Engineer: This site on the bacterial flagellar assembly factor FliW mixes hydrophobic side chains with charged ones and exposed loop backbone. How does a 65-residue minibinder cover the oily parts while satisfying the polar groups beside them?

The target sequence is: MKFETTRFGSIEVKSEDILIFPEGPLGFPDCTRFTLIEEEKSHPFRMLQSLDNPALAFVVVDPLVVRPDYHFNVTLNDLKLIKADDTESLVVYTIVTMAKEIKDVTVNLQGPLVINPEARLGHQFVLIDSDYTTREPLLQSSSSANMEGSPIKEEPQKKAV

The starting binder is: SLTREEKLEAAARRNVRALLAAGGNYAGAELEDILEDEEDLRDWVTAFLQFPEFRDFYEEELESQ

Analyst: Every structure here is computed, and every outcome is judged from those modelled interfaces, with nothing measured. Initially, the binder's first helix lies against target S42 and F45, its third against I102, and its fourth against P44 and V65.

Engineer: Each round mutates the current lead, the best binder so far. What does F51D do to the starting design?

Analyst: F51D is predicted to be helpful and is carried forward. In the loop before the binder's fourth helix, phenylalanine simply rests against target L139. Aspartate keeps that contact and adds a hydrogen bond to the backbone of target Q140, a likely source of the gain. Binder F48 also picks up target L138.

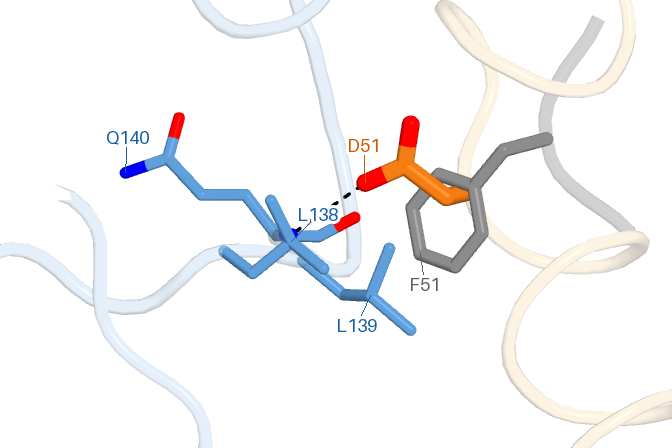
F51D beside target L138, L139 and Q140, with the old side chain gray, the new one orange and target residues blue. In every panel, a dashed line is a polar contact in that particular model; only those that persist from model to model count as bonds in the text.

Engineer: What about N25A/D51F?

Analyst: The modelled interaction gets weaker, so the current lead stays. Binder loop position 25 only grazes the target either way. Phenylalanine at 51 touches target V66 and L139 but gives up the Q140 hydrogen bond, which makes it the likelier cause.

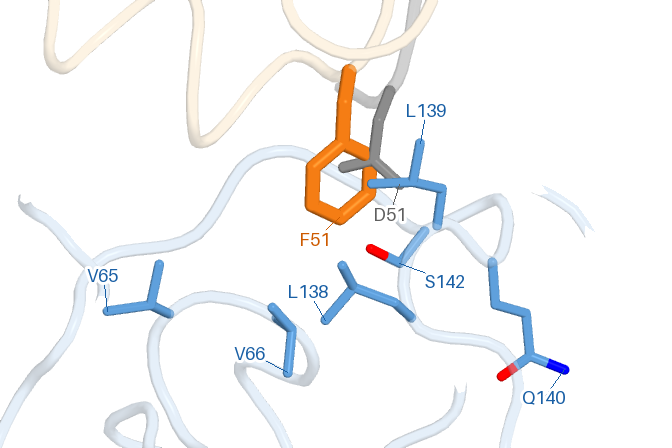
D51F with target V66, L139 and Q140.

Engineer: And L35V, in the second helix?

Analyst: L35V brings a large predicted loss and is dropped. Neither side chain has a lasting contact with FliW, so the contacts don't explain it. Valine favors helices less than leucine does, and might disturb the binder's own fold.

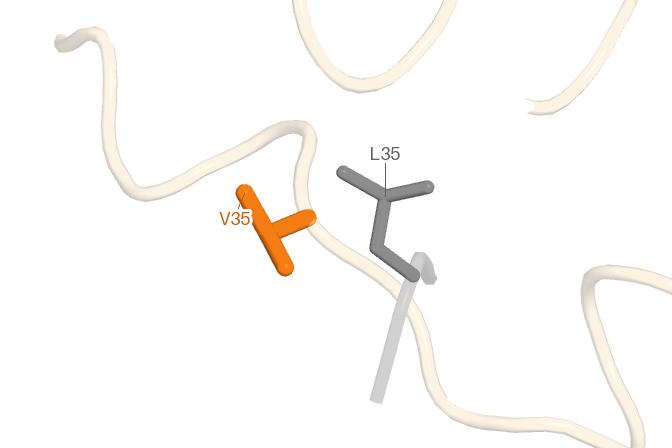
L35V, with the old binder laid onto the new pose and no target residue near enough to draw.

Engineer: How does N25Y/F48L fare?

Analyst: It is expected to be a weaker binder. F48, in the binder's third helix, spans target F45, I102, L138 and L139, whereas leucine reaches only I102. Binder Y25 merely brushes target A57, and binder D51 loses its backbone bond. Reduced hydrophobic coverage is a plausible cause, though the mutations aren't separated.

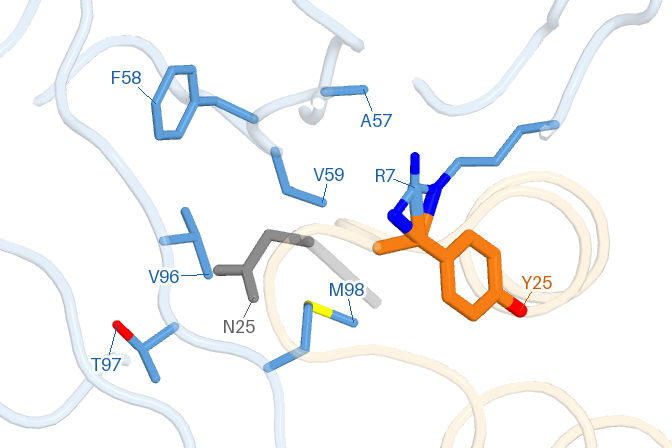
N25Y with target R7, A57 and F58.

Engineer: What happens with D51E?

Analyst: The modelled interaction gets much weaker, and D51 stays. Glutamate has the same charge and still touches target L139, but its hydrogen bond goes to the backbone of S141 instead of Q140. Binder N15 also loses target F45. The extra methylene may fit this loop poorly.

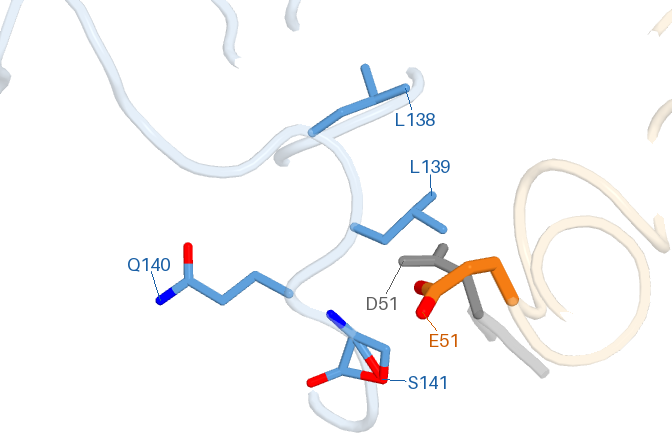
D51E with target L139, Q140 and S141.

Engineer: And I34W?

Analyst: I34W is predicted to be very harmful. In the binder's second helix, isoleucine lies against target K100, and tryptophan touches both K100 and A99. That added contact doesn't account for a loss, though the bulky ring may be hard to accommodate.

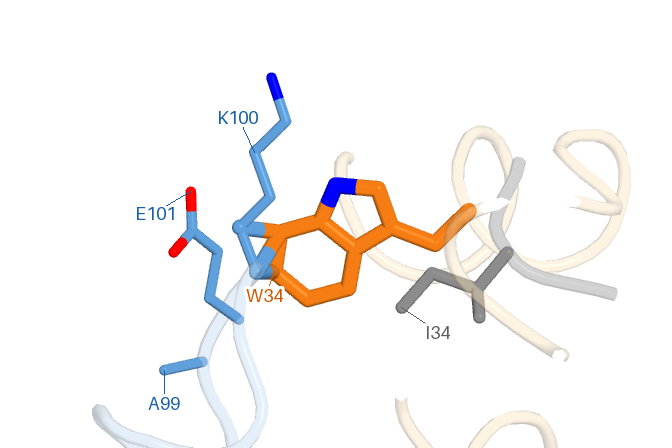
I34W beside target A99, K100 and E101.

Engineer: What does A18D do in the first helix?

Analyst: It gives a predicted loss. Alanine fits against target K41 and S42, while aspartate puts a negative charge near target E39. Binder N15 also loses its hydrogen bonds to the backbone of target S42 and H43, suggesting that repulsion unsettles this part of the helix.

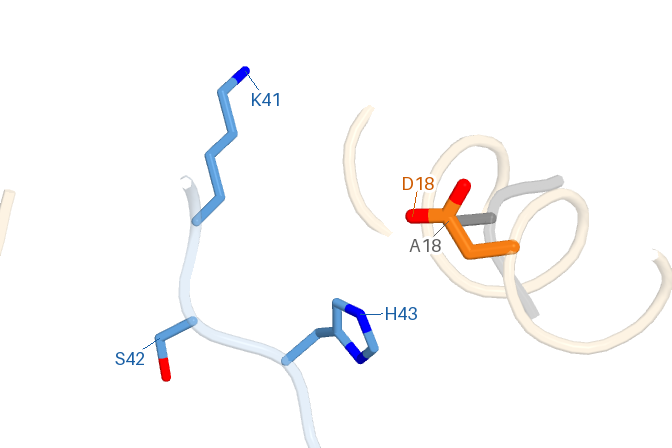
A18D with target K41, S42 and H43.

Engineer: How about N15H/A22L, in the same helix?

Analyst: The modelled interaction gets stronger, making this the current lead. Histidine keeps the backbone bond to target H43 and the contact with F45, and leans on S42 instead of bonding to it. Leucine retains alanine's backbone bond to target R7 and contact with M47, and also reaches F45. Fuller coverage of that ring may help, but neither mutation can be credited alone.

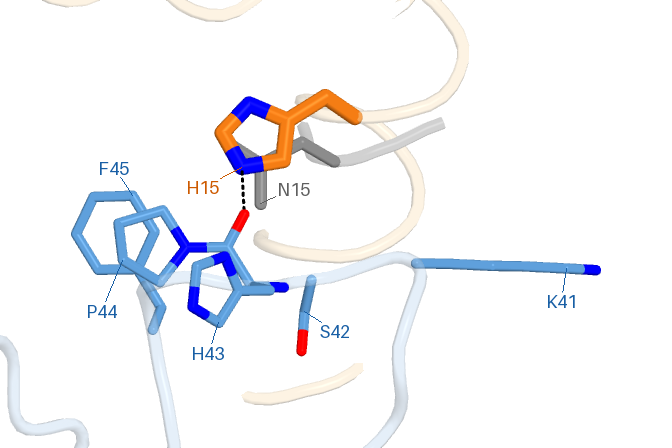
N15H with target S42, H43 and F45.

Engineer: What comes of L22K/N25Q?

Analyst: A large predicted loss, so neither is kept. Lysine forms a salt bridge with target E39 and touches F8, but abandons F45 and M47. Binder Q25 settles against target R7, while binder H15 loses its bond to target H43. The new charge pair apparently can't make up for what is lost.

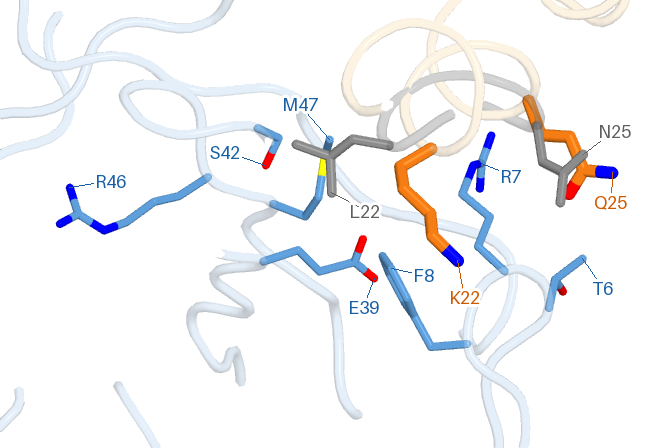
L22K/N25Q with target R7, F8, E39 and M47.

Engineer: And L22A/D51F?

Analyst: That is expected to be a much weaker binder. Alanine keeps target M47 but loses F45 and the backbone bond to R7. Phenylalanine again trades the bond to target Q140 for contact with V66. Two separate patches change, and both may contribute.

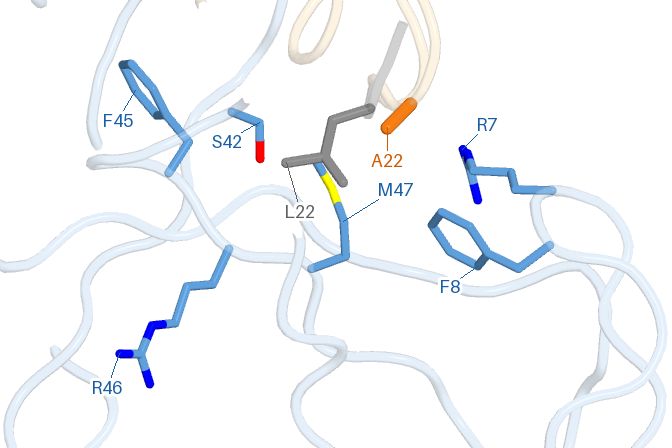
L22A with target R7, F45 and M47.

Engineer: What about W44D, in the third helix?

Analyst: W44D is predicted to be very harmful. Tryptophan nestles among target M98, E101, I102 and V105 and hydrogen-bonds to the backbone of K100. Aspartate can't be placed reliably, so its contacts are unknown, but a small charged group is unlikely to replace that broad ring.

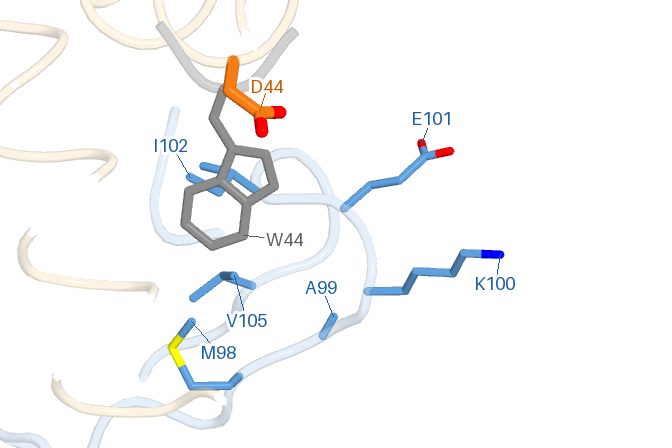
W44D with target M98, K100, I102 and V105.

Engineer: How does D43E/D51N compare?

Analyst: It is predicted to be harmless, with no real gain, so the current lead stands. Binder position 43 only skims target I102 with either acid. Asparagine at 51 preserves the contact with target L139 and the Q140 bond, suggesting that size and hydrogen bonding matter more there than charge.

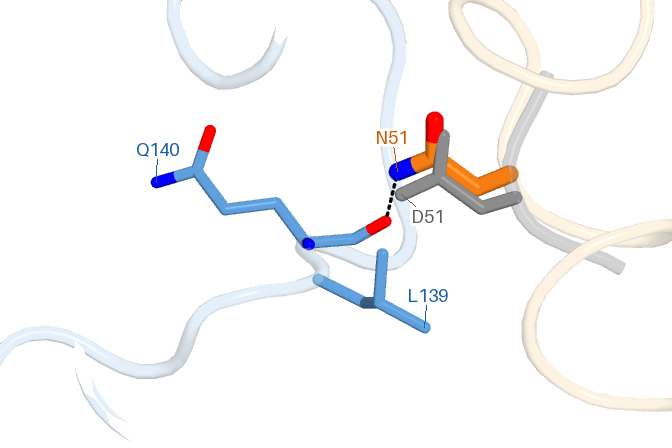
D51N beside target L139 and Q140.

Engineer: And A21V/D51E?

Analyst: The modelled interaction weakens. In the first helix, valine loses alanine's faint contact with target R7. Glutamate now bonds to the backbones of both target Q140 and S141, but binder P52 and E53 lose target S142 and P68, respectively. Keeping the Q140 bond seems insufficient, although valine may share the blame.

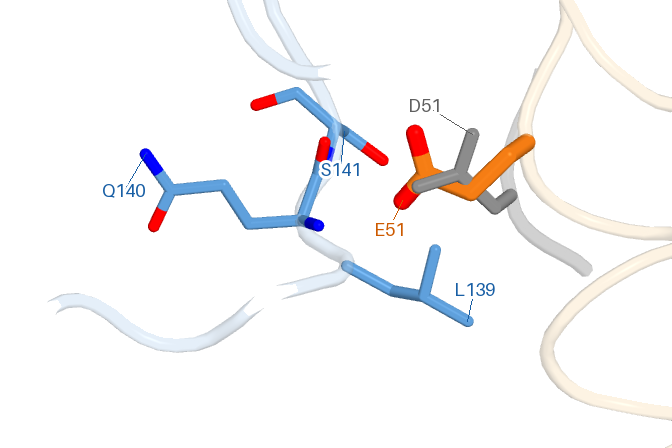
D51E with target L139, Q140 and S141.

Engineer: What does I34V/E53N change?

Analyst: Predicted binding is about the same, and the pair isn't adopted. Valine still lies against target K100, and asparagine, in the binder's fourth helix, still meets target P68. Neither contact appears to need the original side chain.

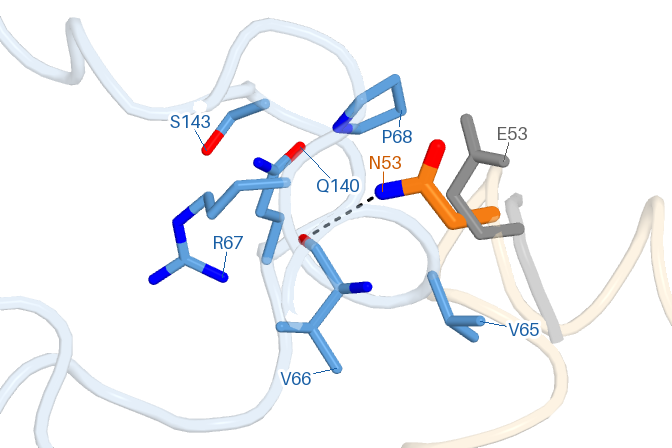
E53N with target V65, V66 and P68.

Engineer: What about H15F/G23L?

Analyst: This pair brings a large predicted loss. Binder H15 bonds to the backbone of target H43, and binder G23 grazes target V59, but neither replacement has a dependable modelled position. Phenylalanine's ring can't make that bond, and leucine may crowd the space by glycine. Either could be responsible.

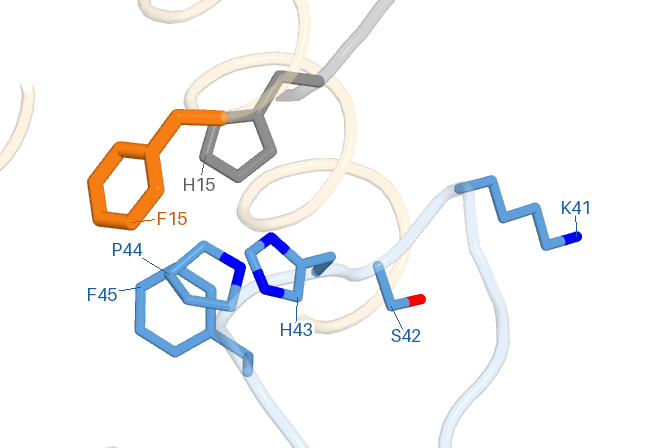
H15F with target S42, H43 and F45.

Engineer: And I34L/D51M?

Analyst: The modelled interaction becomes far weaker. Leucine maintains contact with target K100, but methionine loses the Q140 bond and only brushes V66, L138 and L139. Farther away, binder H15 and L22 both lose target F45, and L22 loses its bond to target R7. The result fits a preference for a short polar residue at 51, without clearing I34L.

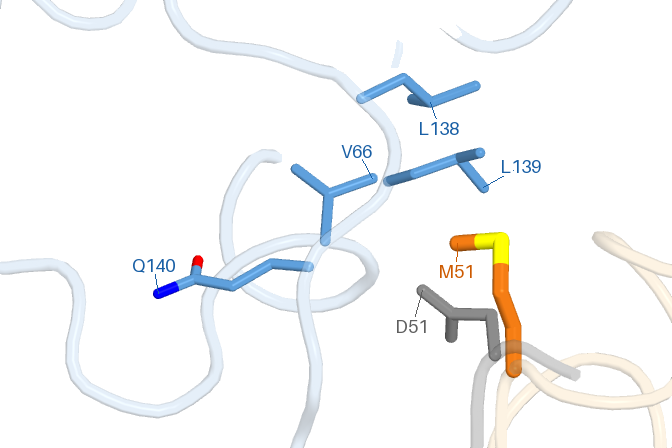
D51M with target V66, L138, L139 and Q140.

Engineer: How does G23A/E30N fare?

Analyst: It gives a predicted gain and becomes the current lead. Where glycine only grazes target V59, alanine rests on M98 and makes a backbone hydrogen bond to R7. Binder L22 exchanges target F45 for F8, and binder Y26 gains target V59. Loop position 30 has no steady contact with FliW before or after. Alanine may fill a small gap and steady the first helix, though its effect isn't isolated.

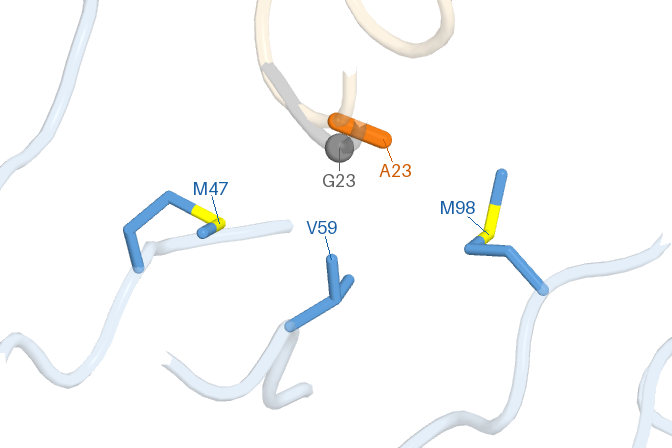
G23A with target M47, V59 and M98.

Engineer: What about A29E?

Analyst: The modelled interaction is essentially unchanged, so A29 stays. In this binder loop, alanine has no stable target contact, and glutamate only just reaches target K100. Opposite charges meeting so loosely probably add little.

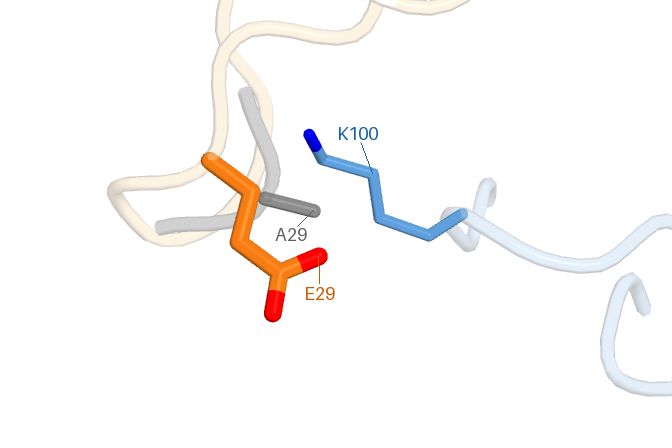
A29E near target K100.

Engineer: And D33E/D43E?

Analyst: The pair is predicted to be harmless but no better, and isn't kept. Either acid at binder position 33, in the second helix, forms a salt bridge with target K100, whose flexible side chain may absorb the difference in length. Position 43 still only skims target I102.

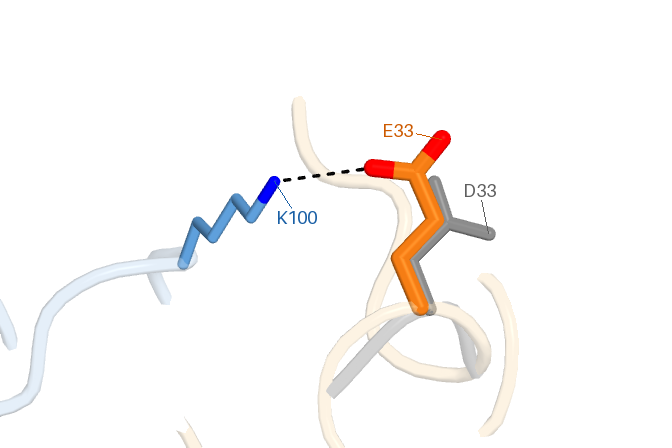
D33E beside target K100.

Engineer: Which design comes out best overall?

Analyst: The one carrying N15H/A22L/G23A/E30N/F51D. It is expected to be a much stronger binder than the starting design, and its interface is predicted with confidence.

Its sequence is: SLTREEKLEAAARRHVRALLALAGNYAGANLEDILEDEEDLRDWVTAFLQDPEFRDFYEEELESQ

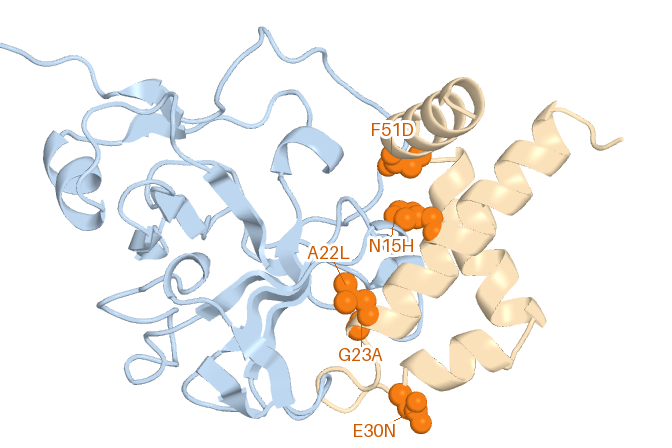
The whole final complex, with the target pale blue, the binder pale orange and side chains that differ from the start as orange spheres.

Engineer: So what does FliW want from a binder?

Analyst: The predictions favor broad hydrophobic contact edged with hydrogen bonds to the target's backbone. Aromatic rings appear central: binder W44 sits among target M98, I102 and V105, and binder F48 spans target F45, I102 and L139. Binder L19, Y26, L31, F54 and F57 extend that surface, though no round tests them.

Along the binder's first helix, they favor a residue at 15 that can bond to the backbone of target H43, alanine at 18 and 23, and leucine at 22 against target M47. The evidence for 15, 22 and 23 comes from paired mutations. At binder 51, they favor a short polar side chain, aspartate or asparagine, meeting the backbone of target Q140. Beside target K100, either acid serves at binder 33, and isoleucine or valine at 34.

They disfavor shrinking the rings at binder 44 or 48, an acid at 18 near target E39, tryptophan at 34, and longer or hydrophobic residues at 51. Lysine at 22 and the H15F/G23L pair also look unpromising. They favor keeping binder L35 too, even though it makes no steady contact with FliW.